The target is an HMA (heavy-metal-associated) domain-containing protein from Nocardioides. Its binding site spans an arginine-rich helix, a neighbouring strand and the loops beside them. Every structure and outcome here is computed, and no binding has been measured.

The target sequence is: MDEMELTVSGMSCRRCVREVTARLRDVTGVERVVADPVHSTVHLVGSMTHADVLAAFEGTTYRPVVRRA

The starting design, a 90-residue minibinder, is: SAAALAEELQEILDEAEDALDSGASVDKFEPYFETFSEIAKAAGQSSFIDRIRDAFEKAKNAGDPEEEKKYLDEFLDFIFKLLVFLRAQQ

This is the structural model for those sequences.
């Protein structure tokens, strides 16, 4: 089981958080999504790939960057 | 701690969001109201409890499903504000 942290700009409102989390839940292998709109971060747990995670934001105004702790 | 409360609140808010999107009636939100109120008390934010209660009561007294959903949406907006407050304490 892997963990991944993203910085996601543009995710400051309730509905934005809802949209981001819904998209990420649909990514193959994602088991848990925790969004923090104050710090603009999303923590993911699962077997998902970086490519599939980034692809979930295609066509949106959100700008994800994969972070390493 | 504020971090633990925020994570608990986030998980429960996600459940309530799913219920709202699926068209659940206000009766399904009573456990959410109780849990959100306890989290607000634990955070020392009793003023959120009053706002949460007002929105929930309006939803319970709504005259039609559209009005009910409007007030349940307002209820969740206050929960989101509590979450923002808890995250900002970190």
């Amino acid at each position: 089981m892997d963990e991944m942290e993203l910085t996601v700009s543009g995710m400051s409102c309730r509905r934005c958080v809802r949209e981001v989390t819904a998209r990420l839940r649909d990514v193959t292998g994602v088991e848990r999504v925790v969004a923090d709109p104050v710090h603009s971060t999303v923590h993911l747990v699962g077997s998902m790939t970086h490519a599939d995670v980034l692809a979930a934001f295609e066509g949106t105004t959100y700008r994800p960057v994969v972070r390493r702790a | 701690s504020a971090a633990a409360l925020a994570e608990e609140l986030q998980e429960i808010l996600d459940e309530a969001e799913d219920a709202l999107d699926s068209g659940a009636s206000v009766d399904k939100f009573e456990p959410y109201f109780e849990t959100f109120s306890e989290i607000a008390k634990a955070a020392g934010q009793s003023s959120f409890i009053d706002r949460i209660r007002d929105a929930f009561e309006k939803a319970k007294n709504a005259g039609d499903p559209e009005e009910e959903k409007k007030y349940l949406d307002e209820f969740l907006d206050f929960i989101f504000k509590l979450l923002v407050f808890l995250r900002a304490q970190q």

The binder docks through helices 1 and 4. Its acidic side chains pair with the target's Arg14, Arg15, Arg18, Arg25 and Arg32, while the far end of helix 4 lies along the target's Asp36–Val38 loop. All edits are to the binder, and each mutant is compared with the parent, the best design so far.

We begin with L83M, on helix 4, where the leucine has no steady contact with the target. The mutant comes out ahead in the prediction and becomes the parent. Met83 packs against the target's Pro37, probably because its longer, unbranched side chain can reach the ring. Elsewhere, binder Glu7 settles on target Val34 and binder Asp14 hydrogen-bonds to target Thr21, while binder Asp18 lets go of target Arg25.

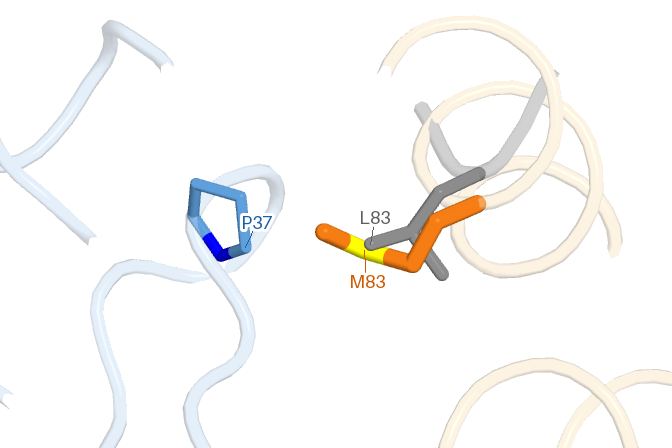
L83M beside the target's Pro37, with the old side chain gray, the new one orange and the target blue. Only one of the repeated predictions is pictured each time, with dashes for its possible hydrogen bonds; the description keeps to bonds found in a majority of the models.

E17W+F80T replaces a glutamate that pairs with the target's Arg14 and rests on Arg18, and a phenylalanine that sits among the target's Cys13, Arg14, Val17 and Pro37. Predicted binding is sharply reduced, and the mutant cannot be placed reliably on the target. Losing either the charge pair or the large nonpolar ring could account for that.

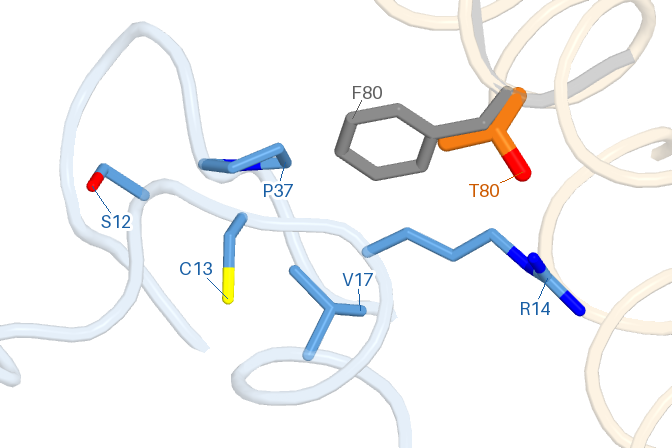
F80T laid onto the parent's pose, with target Ser12, Cys13, Arg14, Val17 and Pro37.

In D18T+M83V, the aspartate starts out salt-bridged to the target's Arg18 and the methionine packed on Pro37. Predicted binding is essentially unchanged, so the parent stays. Thr18 holds the arginine by a hydrogen bond, while Val83 falls short of the proline. Neither original contact seems indispensable.

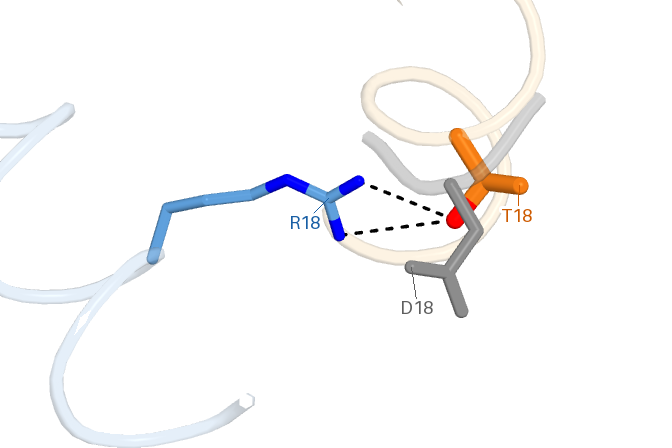
D18T with the target's Arg18.

L76D+M83I alters a leucine lying against the target's Arg14, along with the methionine on Pro37. The pair is expected to hurt. Asp76 adds a salt bridge to Arg14, but Ile83 misses the proline, and helix 1 loses contacts with the target's Thr21, Arg25 and Arg32. The binder's Asp73 and Asp77 are already nearby, so another acid may crowd in more negative charge than it repays, though either edit could be responsible.

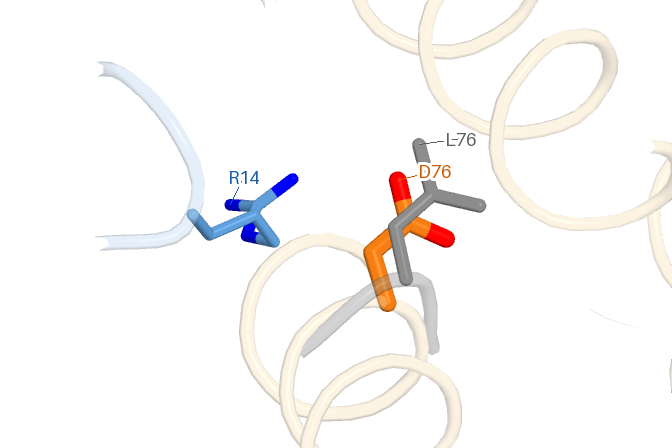
L76D with the target's Arg14.

E17Q+F80M changes the glutamate paired with the target's Arg14 and the ring that spans Cys13, Arg14, Val17 and Pro37. This mutant comes out behind in the prediction. Gln17 trades the salt bridge for a hydrogen bond, and Met80 keeps Arg14 and Pro37 but loses Cys13 and Val17. The whole binder shifts, perhaps because a neutral amide and a slimmer side chain locate it less firmly.

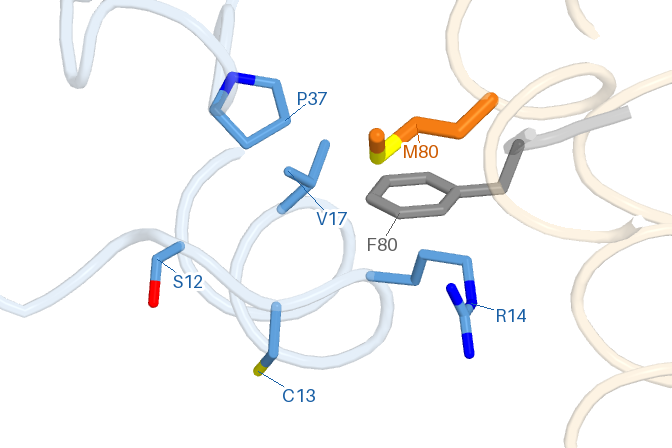
F80M with target Ser12, Cys13, Arg14, Val17 and Pro37.

L76I+R87N involves the leucine on the target's Arg14 and an arginine that pairs with the target's Asp36, hydrogen-bonds to the Ala35 backbone and packs on Val38. Predicted binding is greatly improved, and both edits are carried forward. Ile76 still packs on Arg14, and Asn87 lies against Asp36 and Val38 without the arginine's polar bonds. Binder Asp18 takes over the salt bridge to target Arg25 from binder Asp14, and binder Glu11 releases target Arg32. The contacts do not explain so large a gain. A shorter, neutral residue may seat better against this positively charged target, but neither edit is tested alone.

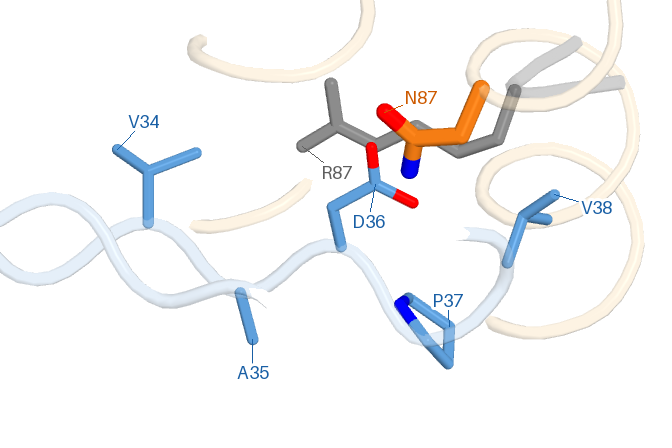
R87N with the target's Val34, Ala35, Asp36, Pro37 and Val38.

A4R+D14L combines an alanine away from the interface with an aspartate that hydrogen-bonds to the target's Thr21 and touches Arg25. Together they are predicted to be harmless, with no gain, and are not kept. The binder's Arg4 finds no partner, while its Leu14 packs on the target's Arg18 and Thr21. Nonpolar packing apparently can stand in for the hydrogen bond.

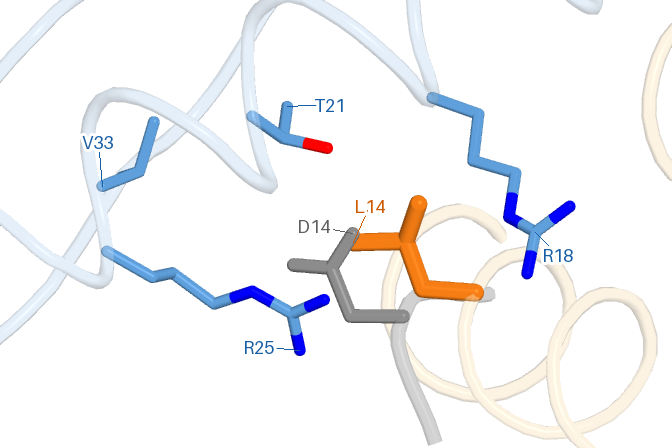
D14L with target Arg18, Thr21, Arg25 and Val33.

K81R swaps a helix 4 lysine that has no lasting contact with the target. It is predicted to weaken binding. The arginine makes no contact either, but nearby binder Met83 comes off the target's Pro37, which suggests an indirect effect on how the helix sits.

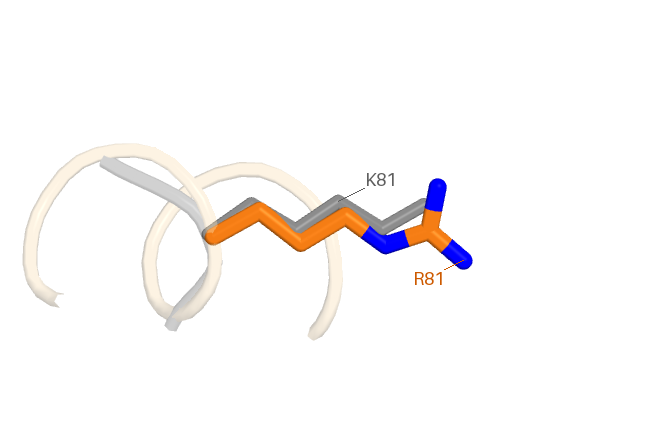
K81R, with no target residue near enough to draw.

In the parent, the binder's Gln10 packs on the target's Val34 and hydrogen-bonds to the Ala35 backbone, and its Asp77 pairs with the target's Arg14. Changing both, in Q10D+D77N, is predicted to be very harmful, and no dependable complex emerges. Aspartate is shorter than glutamine and lacks its hydrogen-bond donor, while asparagine cannot form a salt bridge. Either loss might be decisive.

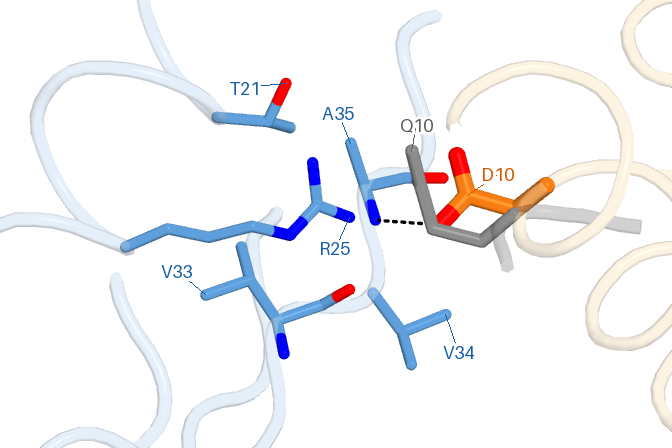
Q10D with target Thr21, Arg25, Val33, Val34 and Ala35.

F48Y adds a hydroxyl to a helix 3 ring that does not engage the target. The prediction puts it level with the parent, which is retained. Tyr48 also stays clear of the interface, presumably why it matters so little.

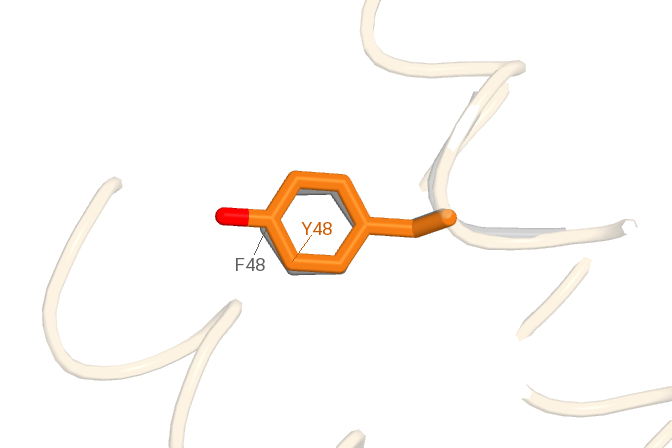
F48Y, with no target residue within drawing range.

Q10M+E17D replaces the glutamine on the target's Val34 and Ala35 and shortens the glutamate on Arg14 and Arg18. The mutant comes out far behind in the prediction. Asp17 keeps the glutamate's contacts, whereas Met10 packs on the target's Thr21 and Ala35, giving up Val34 and the backbone hydrogen bond. That bond is the more visible loss, but the shorter acid could also strain the fit.

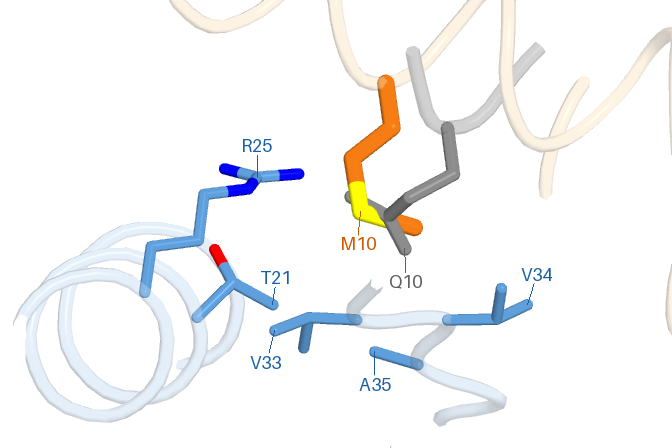
Q10M with target Thr21, Arg25, Val33, Val34 and Ala35.

N87D puts a charge on the asparagine resting against the target's Asp36 and Val38. This is expected to hurt badly, leaving the binder without a well-defined position. Since the shape hardly changes, repulsion from Asp36 is the likely cause, consistent with both arginine and asparagine being accommodated here.

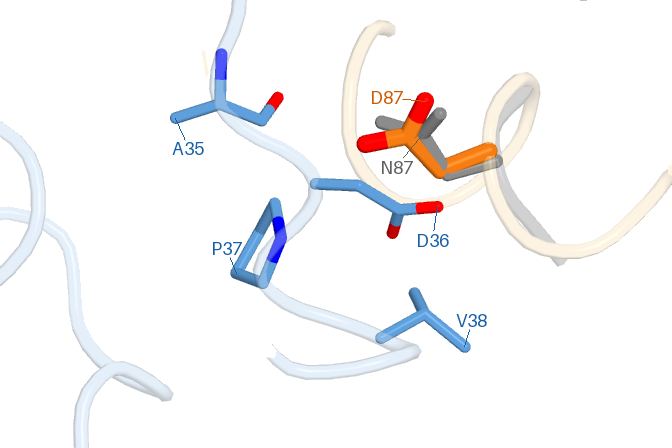
N87D overlaid on the parent's pose, with target Ala35, Asp36, Pro37 and Val38.

L82G removes a helix 4 side chain that makes no steady target contact. Predicted binding is reduced. The interface contacts offer no explanation, but glycine favors helices poorly and may loosen the stretch carrying the binder's Phe80 and Met83.

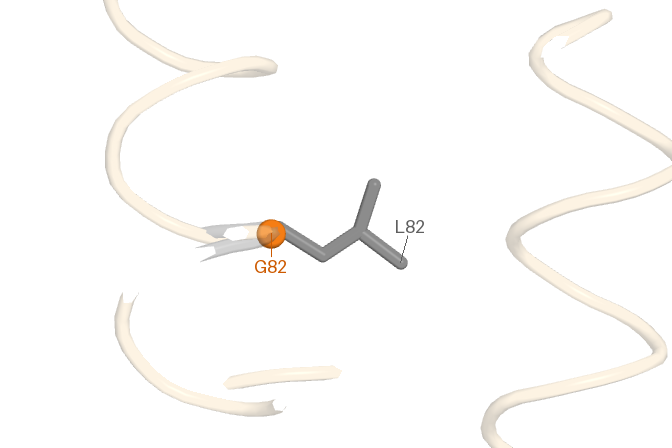
L82G, with no target residue close enough to show.

D77E lengthens an acid paired with the target's Arg14. Predicted binding stays about the same, and the edit is set aside. Glu77 keeps the salt bridge, probably because both side chains are flexible enough to absorb the extra length.

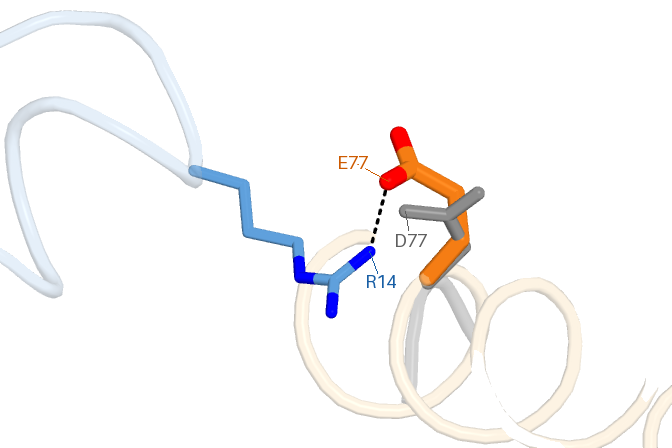
D77E with the target's Arg14.

I76V trims the isoleucine lying on that same target arginine. The change is predicted to be neutral, so isoleucine stays. Val76 still packs on Arg14, suggesting that the missing methyl group contributes little.

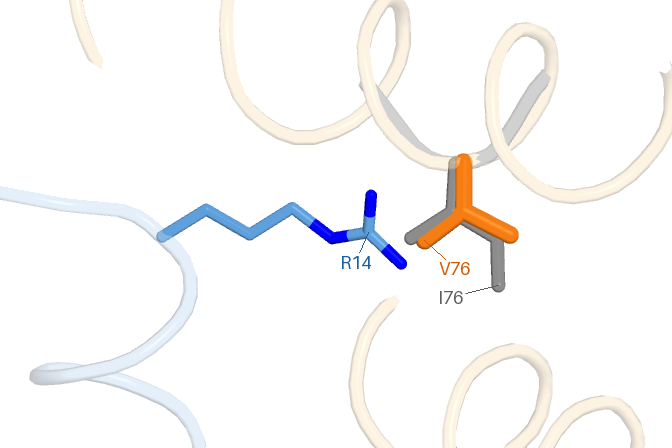
I76V with the target's Arg14.

F80Q changes only the ring nestled among the target's Cys13, Arg14, Val17 and Pro37. It is predicted to weaken binding severely, and no reliable docking is found. A flexible polar amide is probably a poor replacement for a broad nonpolar face on this patch.

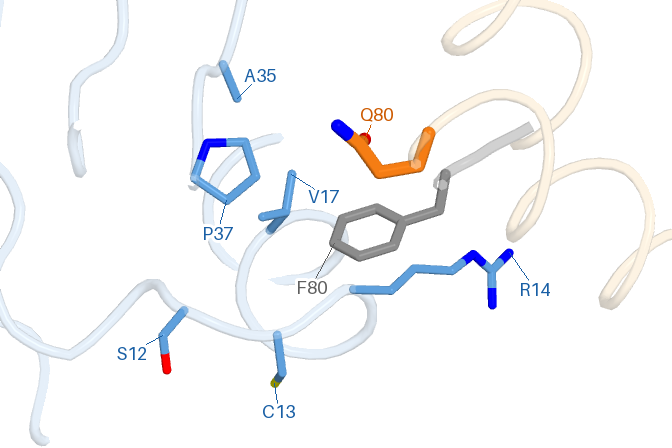
F80Q with target Ser12, Cys13, Arg14, Val17, Ala35 and Pro37.

D14L+E74Q takes the aspartate on the target's Thr21 and Arg25, together with a glutamate outside the interface. Predicted binding is about unchanged, and the parent stands. Leu14 again packs on the target's Arg18 and Thr21, and Gln74 stays out of contact. Target Arg25 switches from binder Asp18 to binder Glu11, so the acids of helix 1 seem able to cover for one another there.

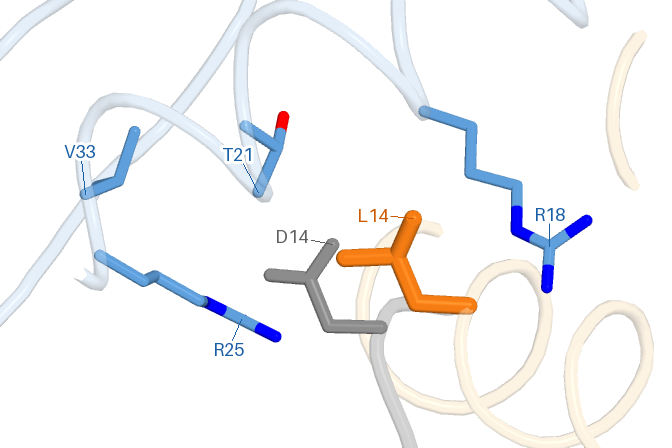
D14L with the target's Arg18, Thr21, Arg25 and Val33.

E7D shortens a glutamate that pairs with the target's Arg32 and packs on both it and Val34. The edit is predicted to be harmful. Asp7 still touches Val34, but the salt bridge gives way to a hydrogen bond involving the backbone. Aspartate appears too short to reach the arginine's charged tip.

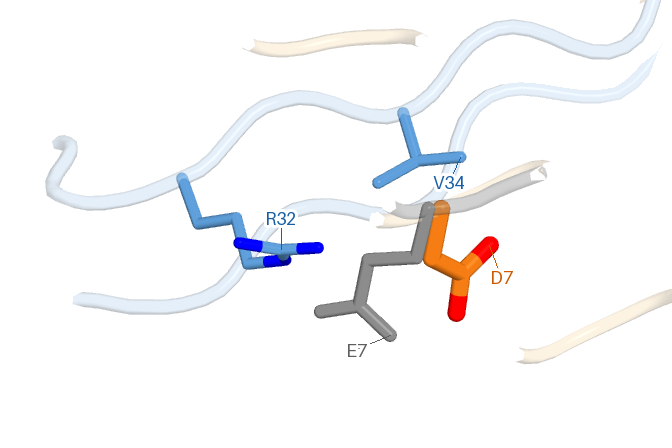
E7D with target Arg32 and Val34.

F80K puts lysine in place of the ring on the target's Cys13, Arg14, Val17 and Pro37. Predicted binding falls steeply, and the binder's placement becomes uncertain. The likely trouble is the loss of aromatic packing, compounded by a positive charge beside Arg14.

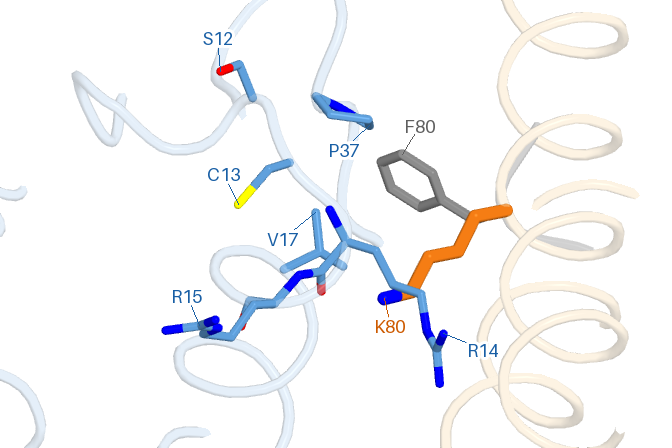
F80K superposed on the parent's pose, with target Ser12, Cys13, Arg14, Arg15, Val17 and Pro37.

The best design overall carries L76I+L83M+R87N. It comes out far ahead of the start in the prediction, with a confidently modelled interface.

Its sequence is: SAAALAEELQEILDEAEDALDSGASVDKFEPYFETFSEIAKAAGQSSFIDRIRDAFEKAKNAGDPEEEKKYLDEFIDFIFKLMVFLNAQQ

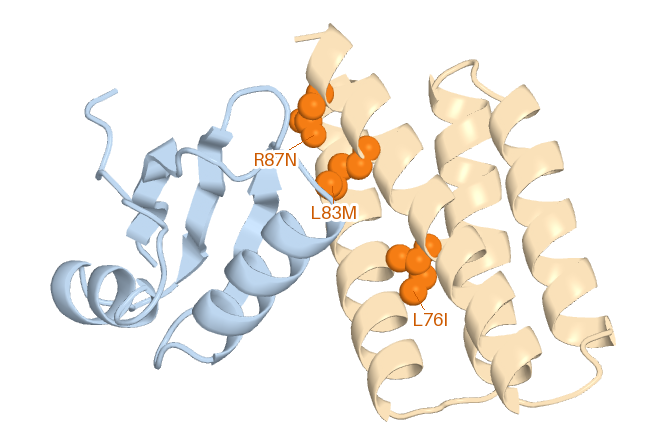
The final complex, with the target pale blue, the binder pale orange and the side chains that differ from the start as orange spheres.

For this target, the predictions favor a large nonpolar ring at binder position 80, covering the target's Cys13, Arg14, Val17 and Pro37. Phenylalanine is the best tried, and polar or positive replacements are to be avoided. Around it they favor a modest nonpolar residue at 76, methionine at 83 to reach the target's Pro37, and neutral asparagine at 87, where an acid would face the target's Asp36.

The best model meets the target's arginines with acids: binder positions 17, 73 and 77 for Arg14, 18 and 21 for Arg18, 18 also for Arg25, and 7 for Arg32. Position 7 needs glutamate's reach, whereas 77 takes either acid and 14 accepts leucine. Gln10 and Glu17 on the binder are best kept, though the evidence comes only from paired edits. The predictions also caution against an extra acid at 76, likewise tested only in a pair, and against glycine at 82 or arginine at 81, even though neither touches the target.